# Changes to an antibody Fv against a Vibrio DUF4144 family protein

The target was a DUF4144 family protein from Vibrio: MKTINKIIWPAVIHLSGDDELISVADEDALTPLLDWRYTEQDRLMDADGRCFVLTPELGFANHSISVNEASELVQKHTFNEGQVCVTKIFFNTIKDAWRAI

The starting Fv, numbered sequentially along each chain, was: VH: QVQLVQSGAEVKKPGASVKVSCRASGYISPNIRISWVRQAPGQGLEWMGWIKLNNGPTDYSQKLQGRVTMTTDTSTNTVYMELRTLQSDDTAVYYCARILRGSTARRGGFGKAVWGQGTTVTVSS VL: DVVMTQSPLSLPVTLGQPASISCRSSQSLLNSNGYNQLNWFQQGPGQSPRRLIYKGSNRDSGVPDRFSGSGSGTDFTLKISRVEAEDVGVYYCMQNAYSPYTFGGGTKVEIK

Folding the sequences together gives this model.
């Protein structure tokens, strides 16, 4: 059951307190991930930066992130994957940021 | 609960190729990197490269560049490692592994490292 | 390539006693976010390796708390507070800060 506003793909899951991002390409990719346990602070973030709570209802969390915030998340994700010498990462759109992970 | 199950042992002659499969039981996030690691008899571990499961980017060890190709089949959650132009010193146990992600305690080990059971490849004349 | 040097190469230990394994890298493994990209693995006889420690000091899920990792930059230590029979095998450190990712040469832990 979807929210009134459909998720704009691709999206990412951000587990609060974790620098790793989980890429979610479409609704089919999300479905098995909803069987997992999440906290209230974990978020699904769509290609427009809208944040959703990771429950079956996918309720809007009344928050959207900026492209700068998305770029910072990708930067942290990249360092979490082991890369040491990465220049500052900047994206023009949130969709581009999510495509890079 | 995630398991990596590899194809069976192979015996090859020098100059041949081998293609080892590694199937994930259970779902792995599409941006997860699956590494291939080999171990020659009586020797330590050698990293060969990684492939992202659903996106296709790879990183190969420079030593093996030109001889190794890693691919995926997303319909079966399977990765493949092909090593060409085999020589006797390619005799090893070949492992696939998810070892680059940190685990999250909240998810009972989401991101926990997982190794396949290994595939013995013997190259002999 | 980053060279990973382990010591000792062989570590006979009495059951119930502590064990300590050193790993030194030829380059700093500390990234700008403060993560040490250093892992510890254990491989029992005839088995696939398993990860004990990631990012220098974090135990992987299901790893007993008698295992601990410490160190930063270029010098890392794995400690087993009280060695048990199932702890025999070869221990490897691995860096994932620089491609190609590299393992140490291994430390064989045996019960004396």

All structures and outcomes came from comparing predicted interfaces, and none was measured.

Round 1. The changes were heavy R33Y/G102N. R33 had formed a salt bridge with target E81, and the G102 backbone had hydrogen-bonded to target E20. The model expected binding to fall sharply, so the baseline stayed. The complex could not be placed reliably. Losing the charge opposite E81, or crowding the glycine's position, might each have been responsible.

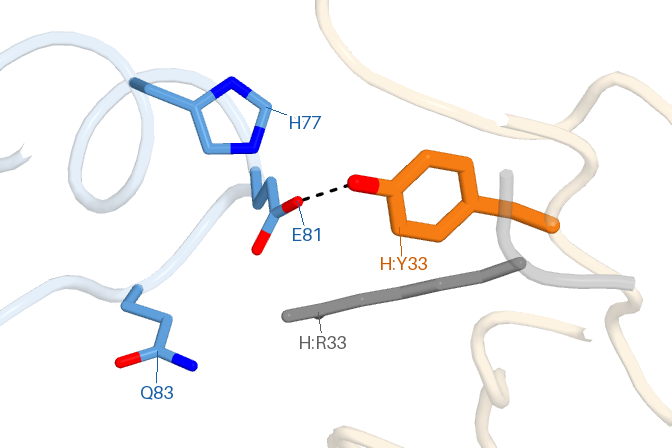
Heavy R33Y near target H77, E81 and Q83, with the old side chain gray, the new one orange and target residues blue. Each close-up shows one of several predicted models, with close polar atoms joined by dashes; the description keeps to bonds found in a majority of the models.

Round 2. Heavy N31L was paired with light N33K. Heavy N31 had hydrogen-bonded to the backbone of target L21 and S23, while light N33 lay against target F79. The predicted hold loosened, and the pair was dropped. No dependable pose emerged, but leucine's side chain cannot hydrogen-bond, which may have mattered.

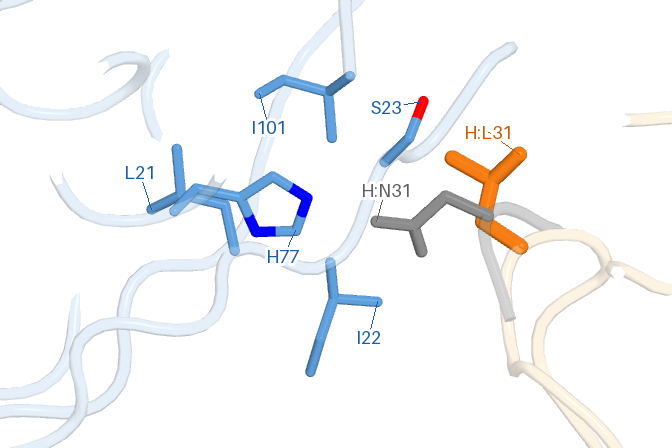
Heavy N31L with target L21, I22, S23, H77 and I101.

Round 3. Next came heavy R107P with light N31D. R107 had bonded to the backbone of target R37, and light N31 to that of target F79. The computed effect was neutral, and the baseline stood. The pose shifted, the proline made no lasting contact, and the aspartate sat near the like-charged target D19. A new salt bridge from heavy K52 to target E81 may have offset the losses.

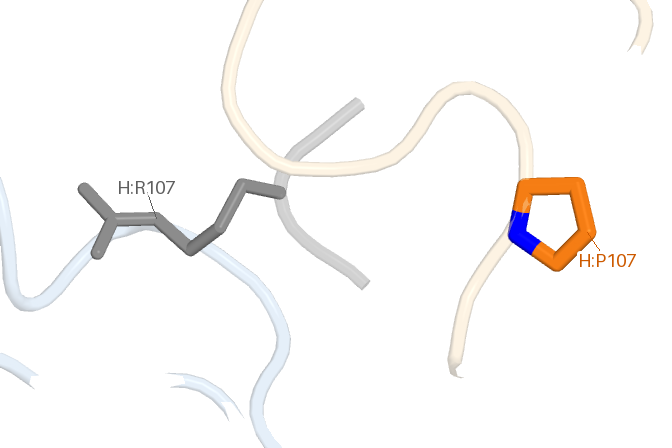
Heavy R107P, with the old binder overlaid on the new pose.

Round 4. In heavy R106E/R107Q, the first arginine had bonded to the target S16 backbone and paired with target D42, while the second had touched target R37. Binding was expected to fall, and neither change was kept. The pose was uncertain. Since round 3 had tolerated losing R107, I suspected the acid introduced near D42, though it was never tried alone.

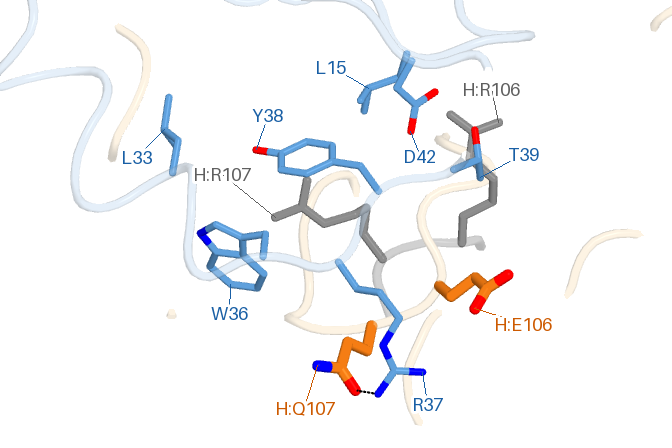
Heavy R106E/R107Q with target L15, W36, R37 and D42.

Round 5. Heavy R33K/N55H replaced the arginine paired with target E81 and an asparagine with no stable target contact. The modelled hold tightened, and this became the baseline. K33 kept the salt bridge and H55 just grazed target R99, while the bridge from heavy R106 to target D42 disappeared. These contacts did not explain the gain, although lysine apparently served well opposite E81.

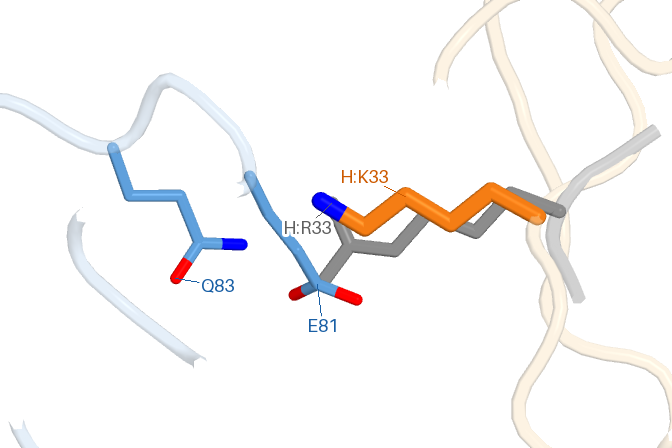
Heavy R33K with target E81 and Q83.

Round 6. Light N33S/K55P altered the asparagine against target F79 and the lysine hydrogen-bonded to target N80. The prediction was unfavorable, leaving the baseline in place. S33 bonded to target D19, but light Y35 lost its own bond there, and P55 made no steady contact. Trading one D19 partner for another probably could not repay the losses at F79 and N80.

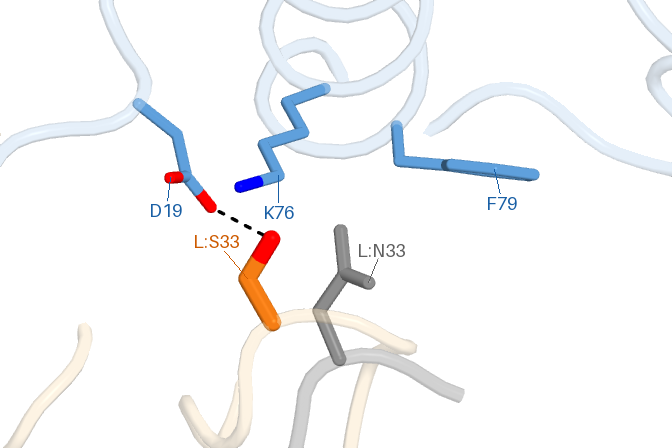
Light N33S with target D19, K76 and F79.

Round 7. Heavy Y27F accompanied light K55L. Y27 had rested on target P32 and L33, and K55 had bonded to target N80. Predicted binding fell steeply, and both were discarded. The model found no trustworthy arrangement. Leucine, like proline before it, could not supply the N80 bond, although the missing tyrosine hydroxyl might also have counted.

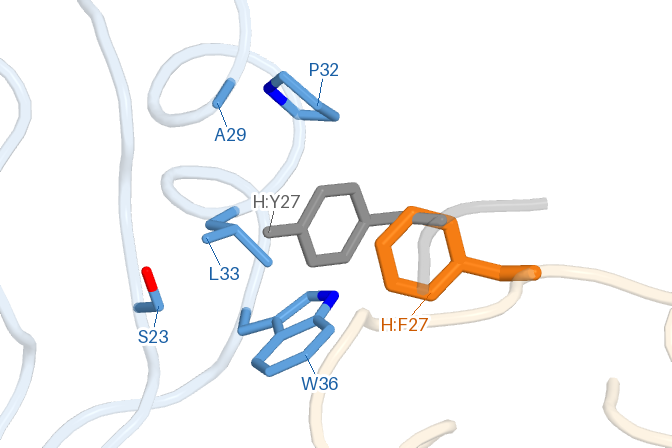
Heavy Y27F with target A29, P32, L33 and W36.

Round 8. The changes were heavy F110L and light N96R. F110 had nestled against target L15, I22 and W36, while N96 only brushed target E81 and G82. The computed hold loosened, so the baseline stayed. In a shifted pose, L110 touched target L33 and W36, R96 made only glancing contacts, and heavy K33 lost its salt bridge to E81. Leucine perhaps filled the hydrophobic patch less well than the ring.

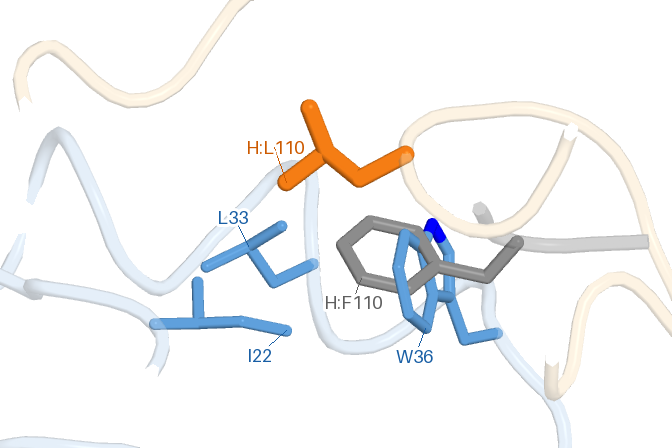
Heavy F110L with target I22, L33 and W36, the old binder overlaid on the new pose.

Round 9. Heavy S29Y/P30S changed two neighbors at target S23, where S29 had bonded to the backbone and P30 had made a packing contact. The prediction was favorable, and both entered the baseline. Y29 lay against target I22, while S30 formed a backbone-to-backbone bond with S23 and also bonded to the target A25 backbone. Removing proline frees a backbone NH, which plausibly suited this target strand, though the tyrosine could equally have helped.

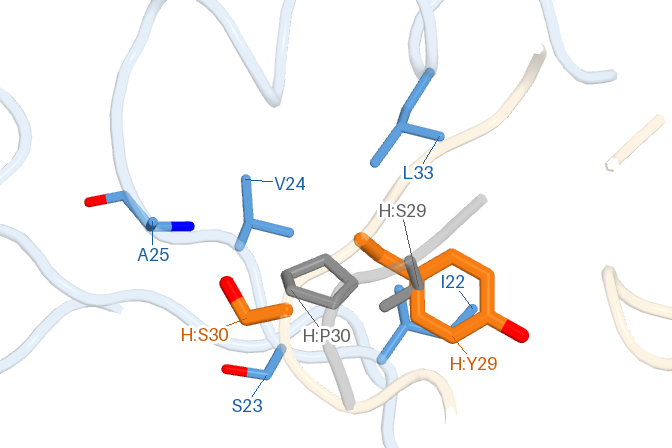
Heavy S29Y/P30S with target I22, S23, V24 and A25.

Round 10. Heavy P57K was combined with light A97L. P57 had no regular target contact, and A97 skimmed target G82 and V84. The model expected binding to drop, and the pair was set aside. K57 gained a salt bridge to target E81, but the pose moved and heavy S30 lost its bonds to target S23 and A25. The extra charge pair apparently did not compensate for that rearrangement.

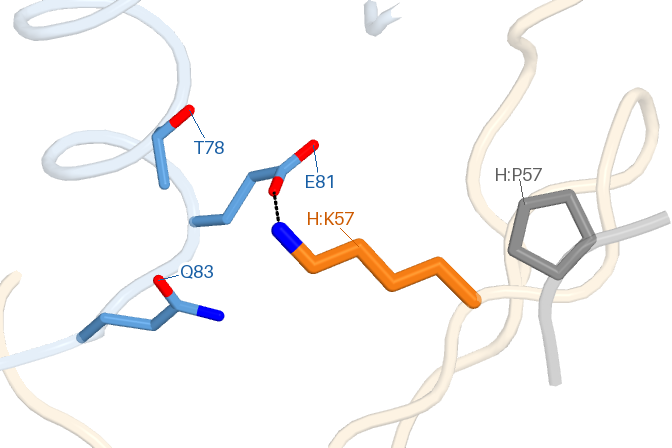
Heavy P57K with target T78, E81 and Q83.

Round 11. Light A97L returned with heavy A113D, replacing the alanine near target G82 and V84 and another with no steady contact. The predicted hold loosened greatly, so the baseline stood. D113 made no lasting contact, L97 merely grazed G82, and a shifted pose again separated heavy S30 from target S23. The recurrence suggested that leucine was too bulky here, without excluding harm from its partners.

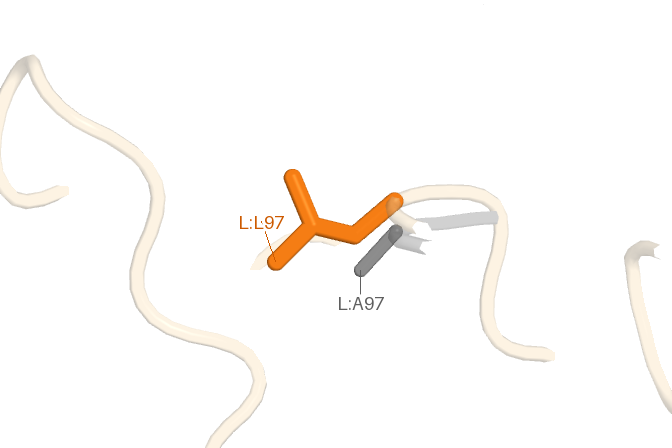
Light A97L, with the old binder overlaid on the new pose.

Round 12. Heavy S30T and light N96H replaced the serine bonded to target S23 and A25 and the asparagine skirting target E81 and G82. The modelled effect was unfavorable, and neither was retained. H96 remained peripheral, while T30 lost the serine's contacts. Threonine's branched side chain may have fitted poorly against the strand.

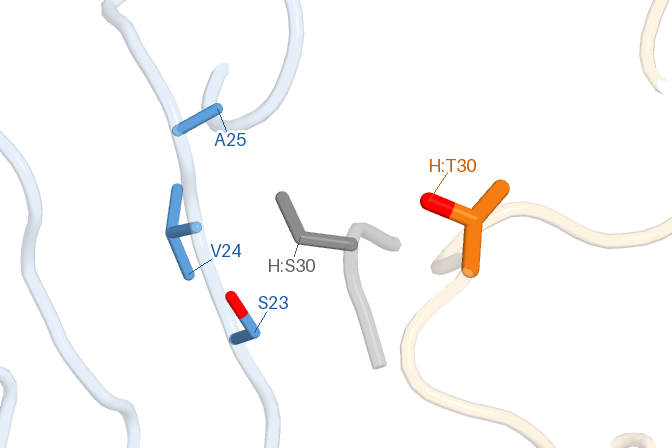
Heavy S30T with target S23, V24 and A25.

Round 13. Heavy R101T/T104S altered two CDR-H3 residues. R101 had paired with target E20 and bonded to the target L21 backbone, while T104 had bonded to target D18 and D19. Binding was expected to rise, and this became the baseline. Both new residues made only faint contact, and heavy S30 left target S23. However, the pose shifted to seat heavy I28 against target P32, L33 and W36. The smaller side chains may have permitted this better hydrophobic fit.

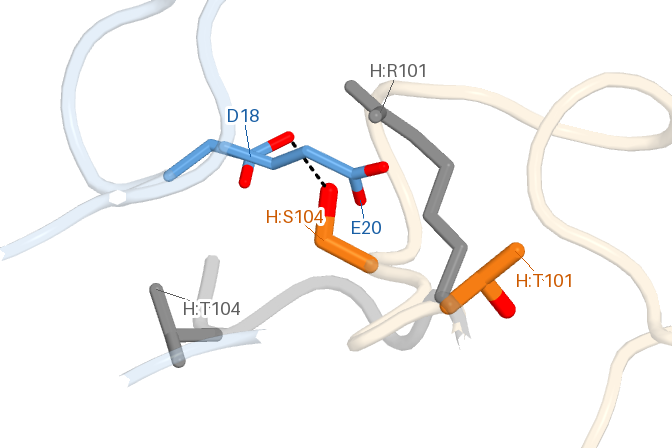
Heavy R101T/T104S with target D18 and E20, the old binder overlaid on the new pose.

Round 14. Heavy H55N/L100G removed a histidine that now bonded to the target I101 backbone and a leucine that brushed target E81. The computed hold weakened markedly, and the baseline stayed. Neither replacement kept a stable contact, and heavy K52 and N54 lost backbone bonds to target A100 and I101, respectively. Histidine may have supported that cluster, or glycine may have made CDR-H3 too flexible.

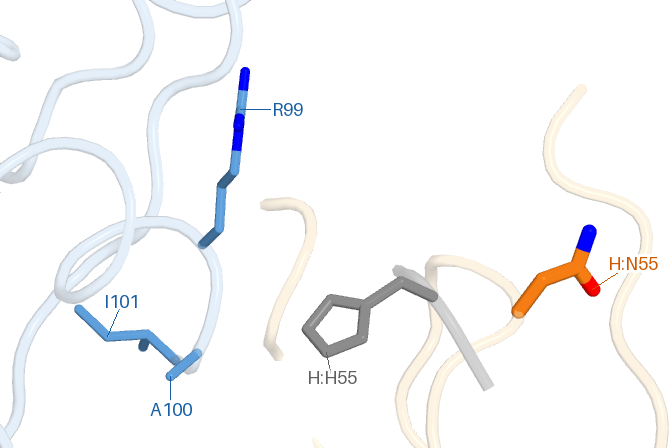
Heavy H55N with target R99, A100 and I101.

Round 15. The changes were heavy I28M/R107L. I28 had rested on target P32, L33 and W36. R107 now paired with target D18, bonded to the target E20 backbone and lay along target I22 and W36. The prediction was strongly unfavorable, and both were dropped. M28 lost its footing, and L107 touched target L15 and W36 but offered no polar bonds. R107 had seemed dispensable in round 3, but the newer pose probably relied on it more.

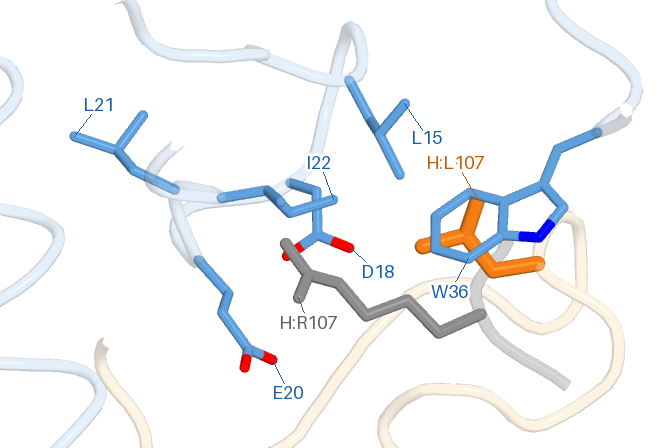
Heavy R107L with target L15, D18, E20, I22 and W36.

The best design came from round 13 and carried heavy S29Y/P30S/R33K/N55H/R101T/T104S, with the light chain unchanged. It was predicted to bind far better than the start, with moderate confidence in the interface.

Its sequence was: VH: QVQLVQSGAEVKKPGASVKVSCRASGYIYSNIKISWVRQAPGQGLEWMGWIKLNHGPTDYSQKLQGRVTMTTDTSTNTVYMELRTLQSDDTAVYYCARILTGSSARRGGFGKAVWGQGTTVTVSS VL: DVVMTQSPLSLPVTLGQPASISCRSSQSLLNSNGYNQLNWFQQGPGQSPRRLIYKGSNRDSGVPDRFSGSGSGTDFTLKISRVEAEDVGVYYCMQNAYSPYTFGGGTKVEIK

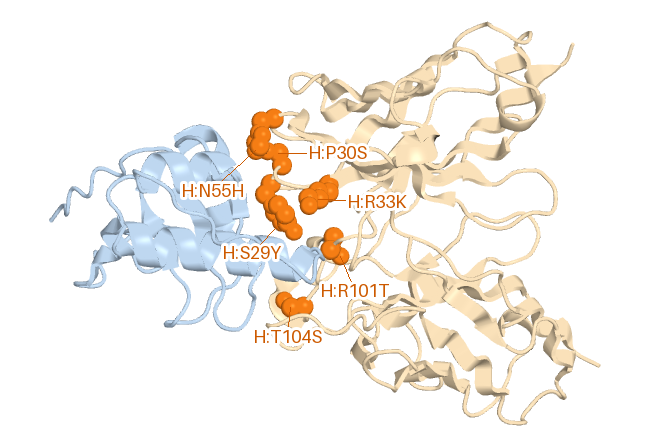
The final complex, with the target pale blue, the binder pale orange and side chains differing from the start as orange spheres.

The predictions favored hydrophobic cover for target I22, P32, L33 and W36, supplied by heavy I28 and the aromatic heavy Y29 and F110. They also favored positive partners for the target's acids, with heavy K33 at E81, R98 at E20, R107 at D18 and R106 at D42. Exposed target backbone was met by polar side chains: heavy N31 at L21 and S23, heavy K52, N54 and H55 around A100 and I101, and light N31 and Q37 at F79. Light K55 and Y35 added hydrogen bonds to target N80 and D19.

Because changes always came in pairs, individual preferences remained inferences. The predictions leaned toward small residues at heavy 30, 101 and 104 and light 97. They argued against an acid at heavy 106, an uncharged residue at heavy 33, and nonpolar replacements at heavy 31, light 55 or, in the final pose, heavy 107. Nor did they reward salt bridges for their own sake, since one design gained such a bridge and fared worse, while another gave one up and fared better.